Researcher: The target is a DUF86 domain-containing protein from Sphingobium: MSEWDRDRDLLELIIELIGHVQRRVPKLTAADFLVDKDEIDLTAFRLLHIGEATNKLSPEFKARYPAMPWADIYRMRNIISHDYFGLDPHIVWQTAMHGMEELLVICRAELNSLN

The starting design is a 78-residue minibinder: DNSVSSLQEFLILTFIEAAGKQIERFEKDPSSKKLRKILEIFLKDFQEMYEEIKDKDPELAEKVKEAIEKVKKVLASN

Predicted structure:
Amino acid sequence: MSEWDRDRDLLELIIELIGHVQRRVPKLTAADFLVDKDEIDLTAFRLLHIGEATNKLSPEFKARYPAMPWADIYRMRNIISHDYFGLDPHIVWQTAMHGMEELLVICRAELNSLN
Amino acid sequence: DNSVSSLQEFLILTFIEAAGKQIERFEKDPSSKKLRKILEIFLKDFQEMYEEIKDKDPELAEKVKEAIEKVKKVLASN
Repeated sequence: MSEWDRDRDLLELIIELIGHVQRRVPKLTAADFLVDKDEIDLTAFRLLHIGEATNKLSPEFKARYPAMPWADIYRMRNIISHDYFGLDPHIVWQTAMHGMEELLVICRAELNSLN
Repeated sequence: DNSVSSLQEFLILTFIEAAGKQIERFEKDPSSKKLRKILEIFLKDFQEMYEEIKDKDPELAEKVKEAIEKVKKVLASN
């Protein structure tokens, strides 16, 4: 599988996972989310895999978007991975509501140009 | 662009909040090898963040520097 084909597969996965988050989380109030352990766990799982897939994008892809904070996105994924049981639900909420829009726009734009 | 984006600022402030929670946990359980390791990861990440942003956003960099000092203090005192 070429590096280009791998990036395409990763972009599709990222868009799908962000879509799953965006279909569920905005339907909740912050108050309801922060006490709903199932939604917190489901959302944290999805954010973890969004971060993992984003980290696997090629260096060439990432170099086309130098304004994106690729290192900080990976650091956020590491926080979720290393301390899942101590994870602050507010951080999960804020990341789900506010942390994914720019990534989604970039992934959609690149996938469209590939097709 | 030689400035910090809104997304980068959001992530860094989120990191600072997350570290604060781990400092509180460690202060209550200072013998925890797991919590010490988590704080050491935060310290390394904050030191890298500071170097990346200090010339782009000095105000945000100062907040990161404050987080570095707080983590160093709690690790050294235990």

How does it sit?

Modeller: Every structure and outcome here is a computer prediction, with no laboratory measurement behind it. Two binder helices make the contacts. On the first, Leu7, Phe10, Leu11, Thr14, Phe15 and Ala18 cover a largely nonpolar target surface that includes Pro69, Met76, Ile79 and Ile91. On the second, Asp45, Glu48 and Glu52 form salt bridges with target Arg75. Binder Gln22, Arg25 and Ile38 meet Asp83, in a target loop. This design is the incumbent until a mutant beats it.

Researcher: What does F15W do?

Modeller: It underperforms badly in silico. Phe15, on the binder's first helix, rests against target Arg75, Met76 and Ile79, but with tryptophan the model cannot place the binder reliably. The larger ring may not fit between the partners.

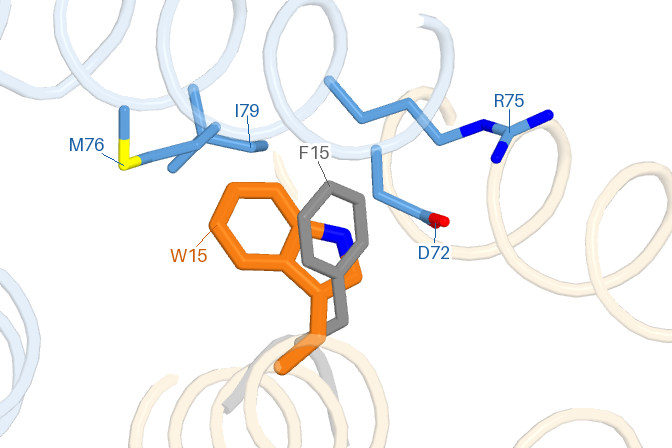
F15W beside target Asp72, Arg75, Met76 and Ile79, with the old side chain gray, the new one orange and target residues blue. The close-ups each come from a single predicted structure, whose polar contacts are dashed; the text counts only contacts that most of the models share.

Researcher: And E48A?

Modeller: It is predicted to be harmless, though the incumbent stays. Alanine gives up the salt bridge from the binder's second helix to target Arg75 and only grazes that residue. Binder Asp45 and Glu52 probably offer enough negative charge without it.

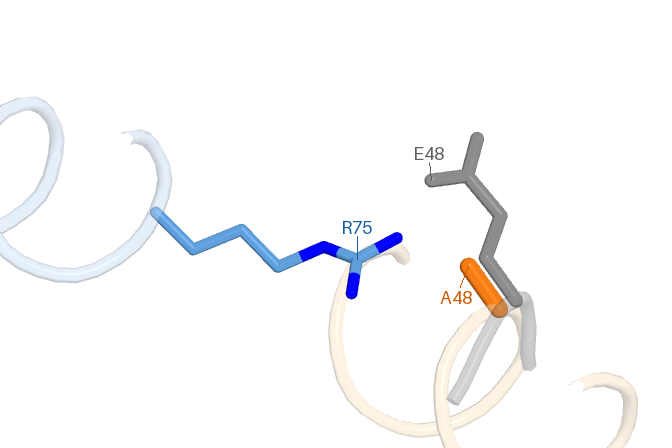
E48A with target Arg75.

Researcher: How about L11H, T14W and E48W together?

Modeller: Computed binding goes down sharply, and no dependable complex forms. Binder Leu11 normally lies on target Pro69, Asp72 and Ile73, and Thr14 on target Met76 and Ile91. A polar histidine or a bulky tryptophan could disrupt that packing, and the Arg75 salt bridge from binder position 48 goes too. The effects cannot be separated.

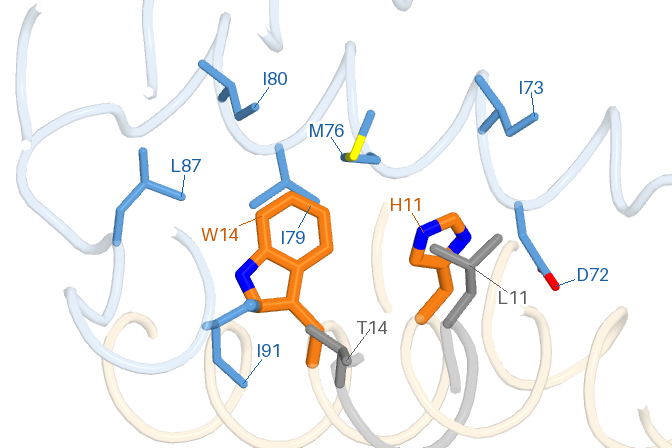
T14W and L11H near target Asp72, Ile73, Met76 and Ile91.

Researcher: What about I12A, R25F and F42L?

Modeller: This mutant is far less likely to bind, by the model, and its placement is uncertain. Binder Ile12 hardly reaches target Asp72, but Arg25 pairs with target Asp83 and Phe42 covers target Ile79. Removing that charge or shrinking that ring could each be costly.

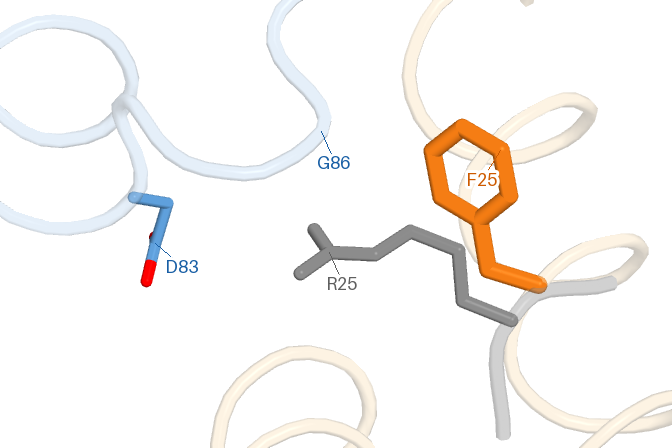
R25F with target Asp83 and Gly86.

Researcher: Take L7A, E17R and I41V.

Modeller: The set is predicted to be very harmful, leaving no trustworthy arrangement. Binder Leu7 nestles among target Met68, Pro69, Gly99 and Glu102, and Ile41 touches target His82; both become shorter. Reversing binder Glu17 could ease repulsion from target Asp88, but any such benefit is hidden here.

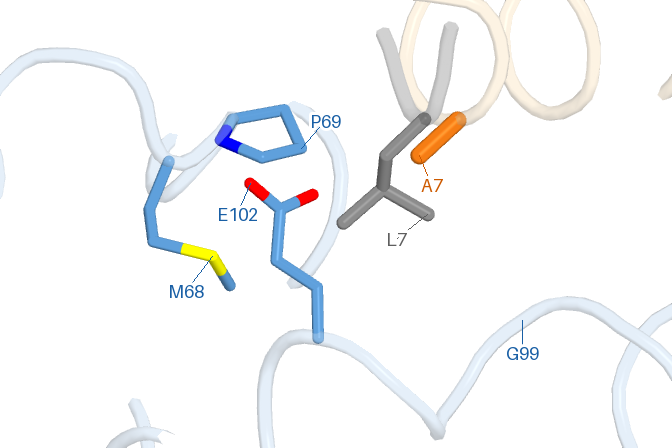
L7A among target Met68, Pro69, Gly99 and Glu102.

Researcher: And L7S, F10A and A18V?

Modeller: They underperform heavily in silico, with no settled binding position. Besides shrinking binder Leu7, they remove the Phe10 ring from target Gln94, Thr95, His98 and Gly99 and add a branched side chain beside target Ile91. Losing the large nonpolar side chains is a plausible cause, though no mutation is isolated.

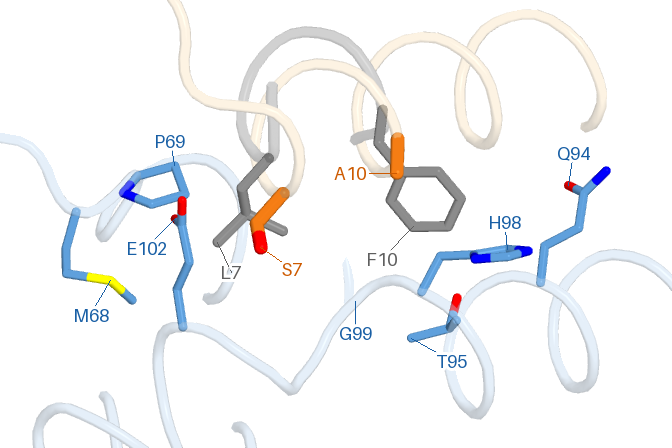
L7S and F10A near target Met68, Pro69, Gln94, Thr95 and His98.

Researcher: What happens with K34L?

Modeller: Computed binding goes down. Neither lysine nor leucine at this spot on the binder's second helix holds a lasting contact with the target. Nearby, binder Ile38 loses its packing against target Asp83, which suggests an indirect effect, but the contacts do not say why.

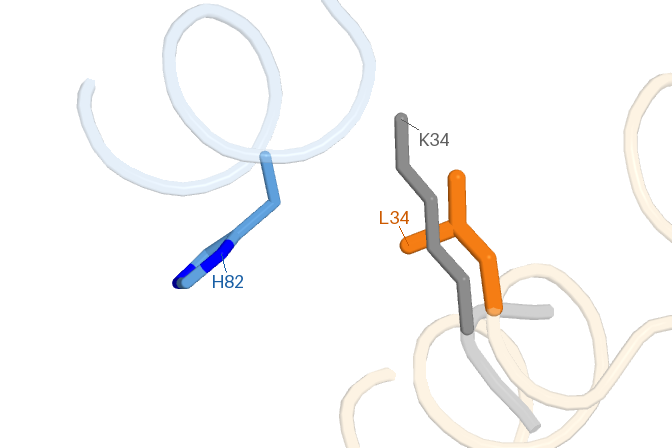
K34L with target His82.

Researcher: And L7Q alone?

Modeller: It makes the design much less likely to bind, by the model, which no longer finds a convincing complex. Glutamine is not far from leucine in size, but its amide needs hydrogen-bond partners. The site by target Met68 and Pro69 seems to need a nonpolar occupant.

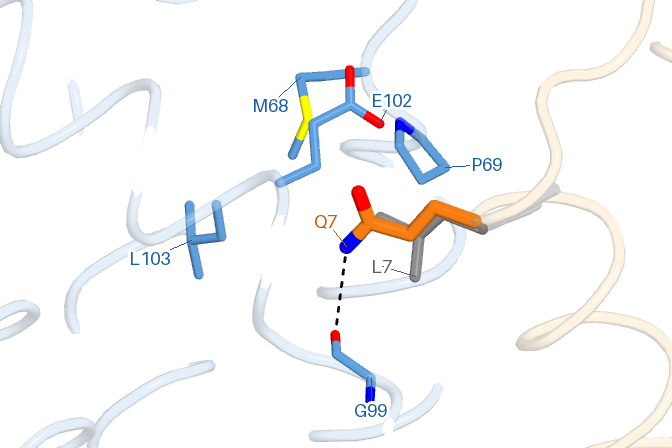
L7Q among target Met68, Pro69, Gly99, Glu102 and Leu103.

Researcher: How do Q8M, F10P and Q22H fare?

Modeller: They are predicted to be severely harmful, and the binder has no reliable placement. Binder Gln8 normally hydrogen-bonds to target Asp72, and Gln22 to target Asp83. Both are replaced, while proline removes the Phe10 ring and may distort the first helix. Any of these could contribute.

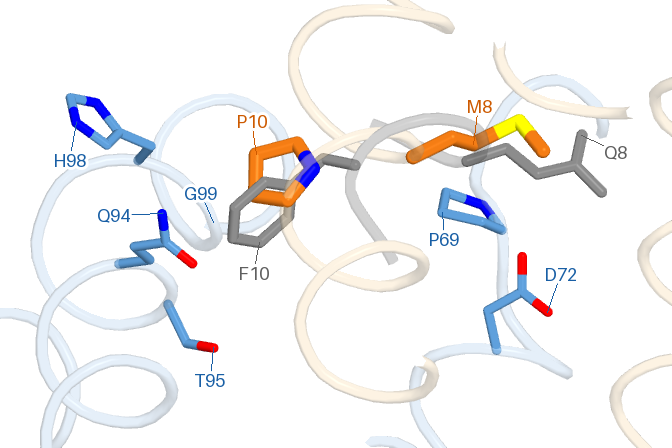
F10P and Q8M near target Pro69, Asp72, Gln94, Thr95 and His98.

Researcher: What about F10I by itself?

Modeller: Computed binding goes down steeply, and the model is again unsure where the binder belongs. Isoleucine is still hydrophobic, so that property alone is not enough. A broad, flat ring probably suits the target helix around Gln94, Thr95, His98 and Gly99, where glycine leaves room for close approach.

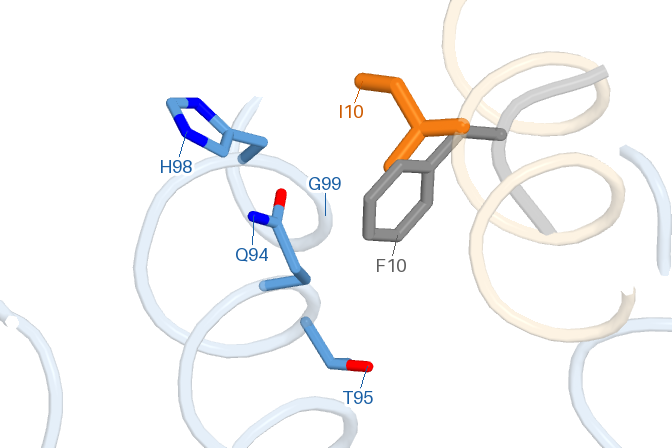
F10I against target Gln94, Thr95, His98 and Gly99.

Researcher: Consider S5F, Q8I and F42D.

Modeller: That mutant underperforms by a wide margin in silico, without a credible complex. Ser5, in a binder loop, only brushes target Ala67 and Pro69. Isoleucine cannot make Gln8's hydrogen bond to target Asp72, and aspartate puts a charge where binder Phe42 covered target Ile79. That charge looks unfavorable, but its share is unknown.

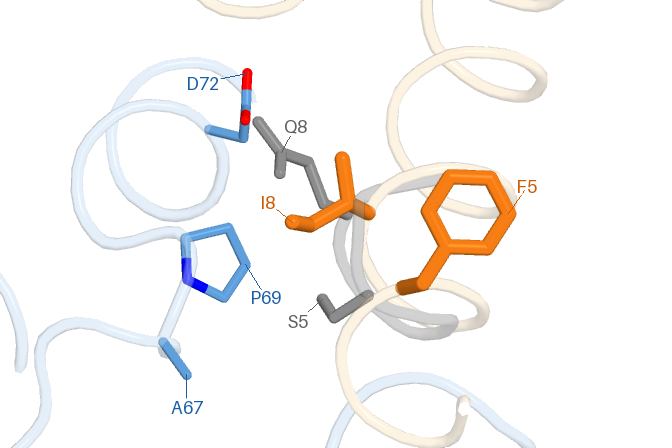
Q8I and S5F near target Ala67, Pro69 and Asp72, with the designs superimposed.

Researcher: What does D45Y do?

Modeller: It outperforms the incumbent in silico and takes its place. Asp45, on the binder's second helix, packs against target Arg75 and forms a salt bridge with it. Tyrosine gives up the bridge but keeps the packing, extends it to target Asn78 and Ile79, and hydrogen-bonds to Asn78. Binder Ile41 also reaches target Ile79. The wider coverage apparently outweighs the lost charge pair.

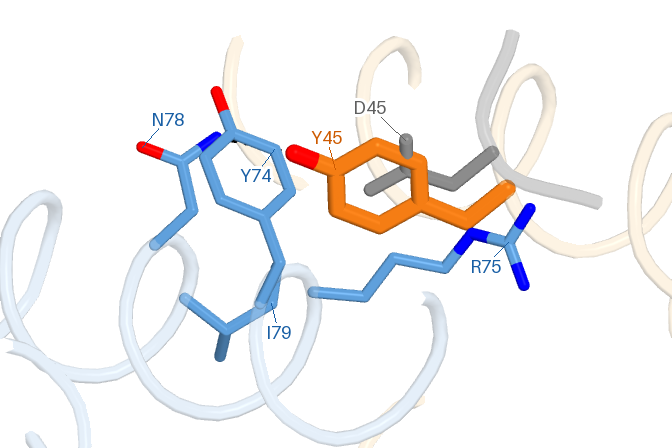
D45Y with target Tyr74, Arg75, Asn78 and Ile79.

Researcher: And L7K on that background?

Modeller: It is predicted to be strongly harmful, and the binder's position becomes uncertain. Lysine might in principle pair with target Glu102, but it also brings a charge to the site by target Met68 and Pro69. As with glutamine, losing nonpolar packing seems to dominate.

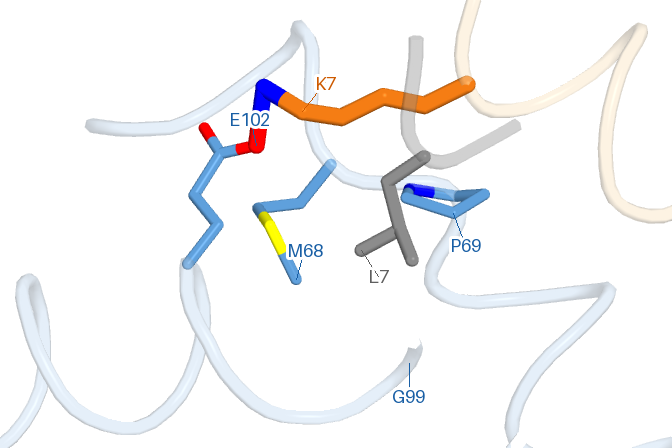
L7K among target Met68, Pro69, Gly99 and Glu102.

Researcher: How about A18Y?

Modeller: Computed binding goes up, so this mutation is carried forward with D45Y. Ala18, on the binder's first helix, reaches only target Ile91. Tyrosine keeps that contact and adds target Ile79 and Leu87, probably filling nonpolar space that alanine leaves open. Binder Lys21 also gains a salt bridge with target Asp88.

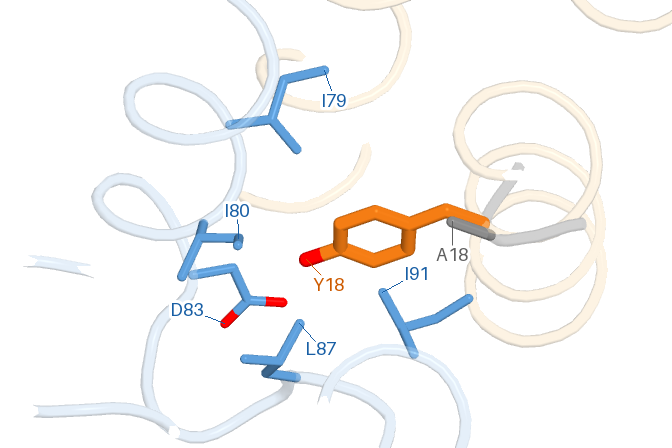
A18Y among target Ile79, Ile80, Asp83, Leu87 and Ile91.

Researcher: What about F15I, K21N and Q22A?

Modeller: This mutant is more likely to bind, by the model, and becomes the incumbent. Binder Ile15 keeps only target Met76 from phenylalanine's contacts. Asn21 trades the salt bridge with target Asp88 for a hydrogen bond, and Ala22 drops what are by now faint contacts with target Asp83 and Gly86.

Elsewhere, binder Tyr18 gains packing on target Asp83 and a hydrogen bond to its backbone, and Leu11 regains target Ile73, while Thr14 loses target Met76 and Ile41 loses target Ile79. Smaller neighbors may let Tyr18 settle better, but no single mutation can take the credit.

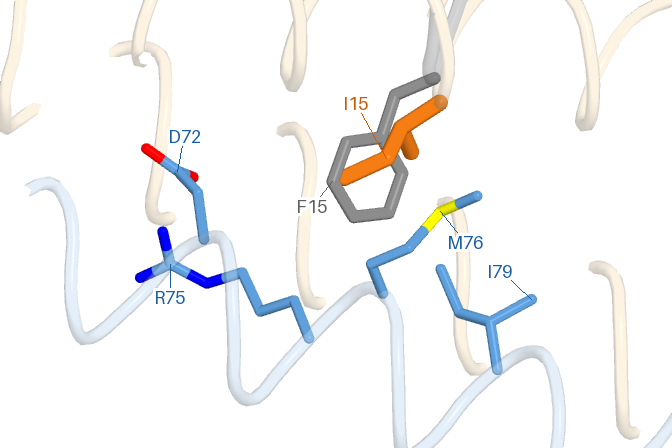
F15I beside target Asp72, Arg75, Met76 and Ile79.

Researcher: And Q8V?

Modeller: It underperforms in silico. Valine still touches target Pro69 but cannot make glutamine's hydrogen bond to target Asp72. Binder Ser5 gains a hydrogen bond to the backbone of target Ala67, while Tyr18 loses its bond to the backbone of target Asp83. The amide at binder position 8 seems useful, consistent with the mutants carrying methionine or isoleucine there.

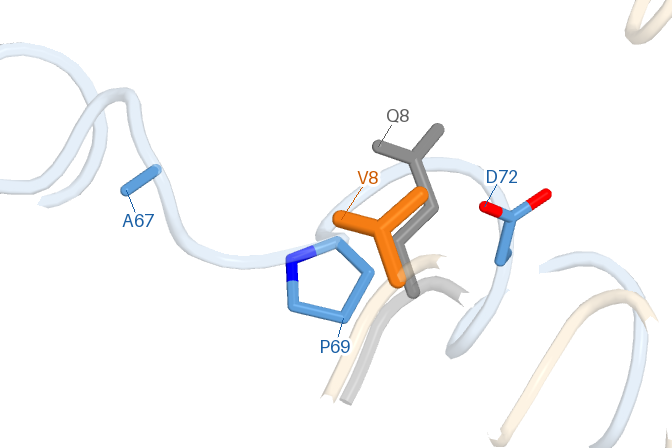
Q8V near target Ala67, Pro69 and Asp72.

Researcher: What happens with L7D?

Modeller: Computed binding goes down drastically. The binder adopts a different arrangement, with Asp7 hydrogen-bonding to target Tyr74 instead of occupying leucine's site. A short acid probably suits neither the nonpolar target Met68 and Pro69 nor the negative Glu102 beside them.

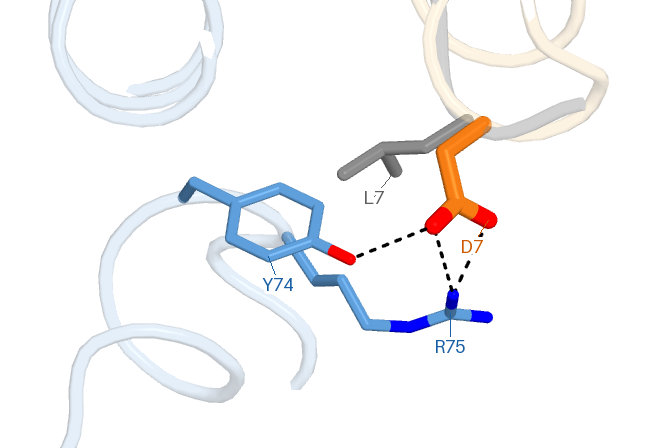
L7D with target Tyr74 and Arg75, with the designs superimposed.

Researcher: How does K34G fare?

Modeller: It is predicted to be neutral, and is not carried forward. In the incumbent, binder Lys34 just skims target His82, and glycine makes no lasting contact. Binder Thr14 and Ile15 gain packing, but Glu17 nears the like charge of target Asp88, and hydrogen bonds to target Gln94 and Asp83 are lost. These shifts may offset one another. Lysine itself appears dispensable, which leaves leucine's earlier penalty unexplained.

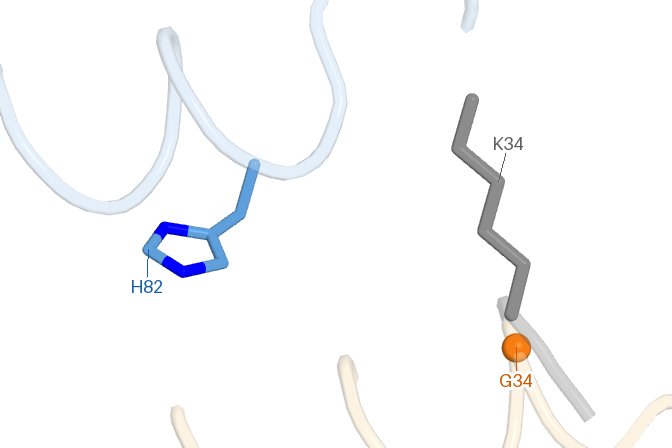
K34G with target His82.

Researcher: And F10Q, L11R and Y18L?

Modeller: That mutant is far less likely to bind, by the model, and sits differently. Binder Gln10 leaves the ring's site and scarcely touches target Ile80. Arg11 moves from the Pro69 patch to target Leu48, Glu52 and the backbone of Tyr74. Leu18 lies on target Asp41, Ala44, Phe45 and Leu87, without tyrosine's hydrogen bonds to Asp83. Replacing these anchors together probably removes what holds the first helix in place.

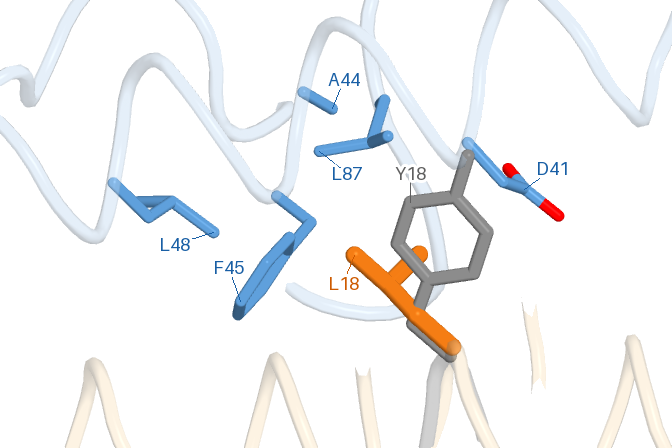
Y18L near target Asp41, Ala44, Phe45, Leu48 and Leu87, with the designs superimposed.

Researcher: Which design is best overall?

Modeller: The one carrying D45Y, A18Y, F15I, K21N and Q22A. It far outperforms the start in silico, and its interface is confidently predicted. Its sequence is: DNSVSSLQEFLILTIIEYAGNAIERFEKDPSSKKLRKILEIFLKYFQEMYEEIKDKDPELAEKVKEAIEKVKKVLASN

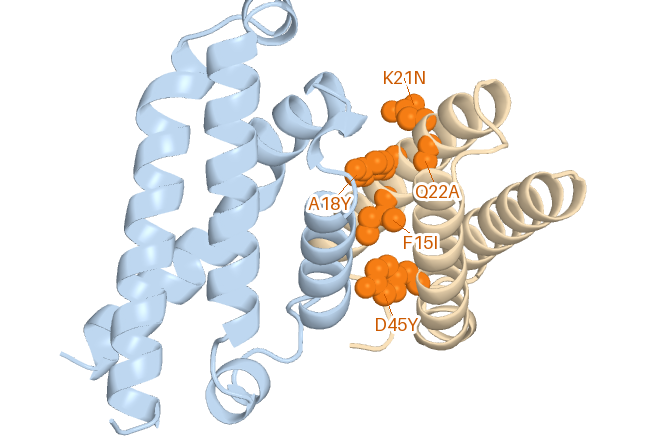
The whole final complex, with the target pale blue, the binder pale orange and side chains that differ from the start as orange spheres.

Researcher: What does this target want from a binder?

Modeller: The predictions favor a first helix anchored by nonpolar Leu7, against target Met68 and Pro69, and aromatic Phe10, against target Gln94 through Gly99. Binder Gln8 supplies an amide for target Asp72. They also favor tyrosines that both pack and hydrogen-bond: binder Tyr18 among target Ile79, Leu87 and Ile91, reaching Asp83, and binder Tyr45 across target Arg75, Asn78 and Ile79.

Binder Leu11 and Phe42 for nonpolar packing, and Arg25 for its salt bridge, look worth keeping, though they change only in combinations. The same caution applies to the moderate-sized Ile15, polar Asn21 and small Ala22. The salt bridges from binder positions 45 and 48 to target Arg75 each appear expendable.

On the binder, the predictions argue against polar or charged residues at position 7, losing the ring at 10, tryptophan at 15, valine at 8 and leucine at 34.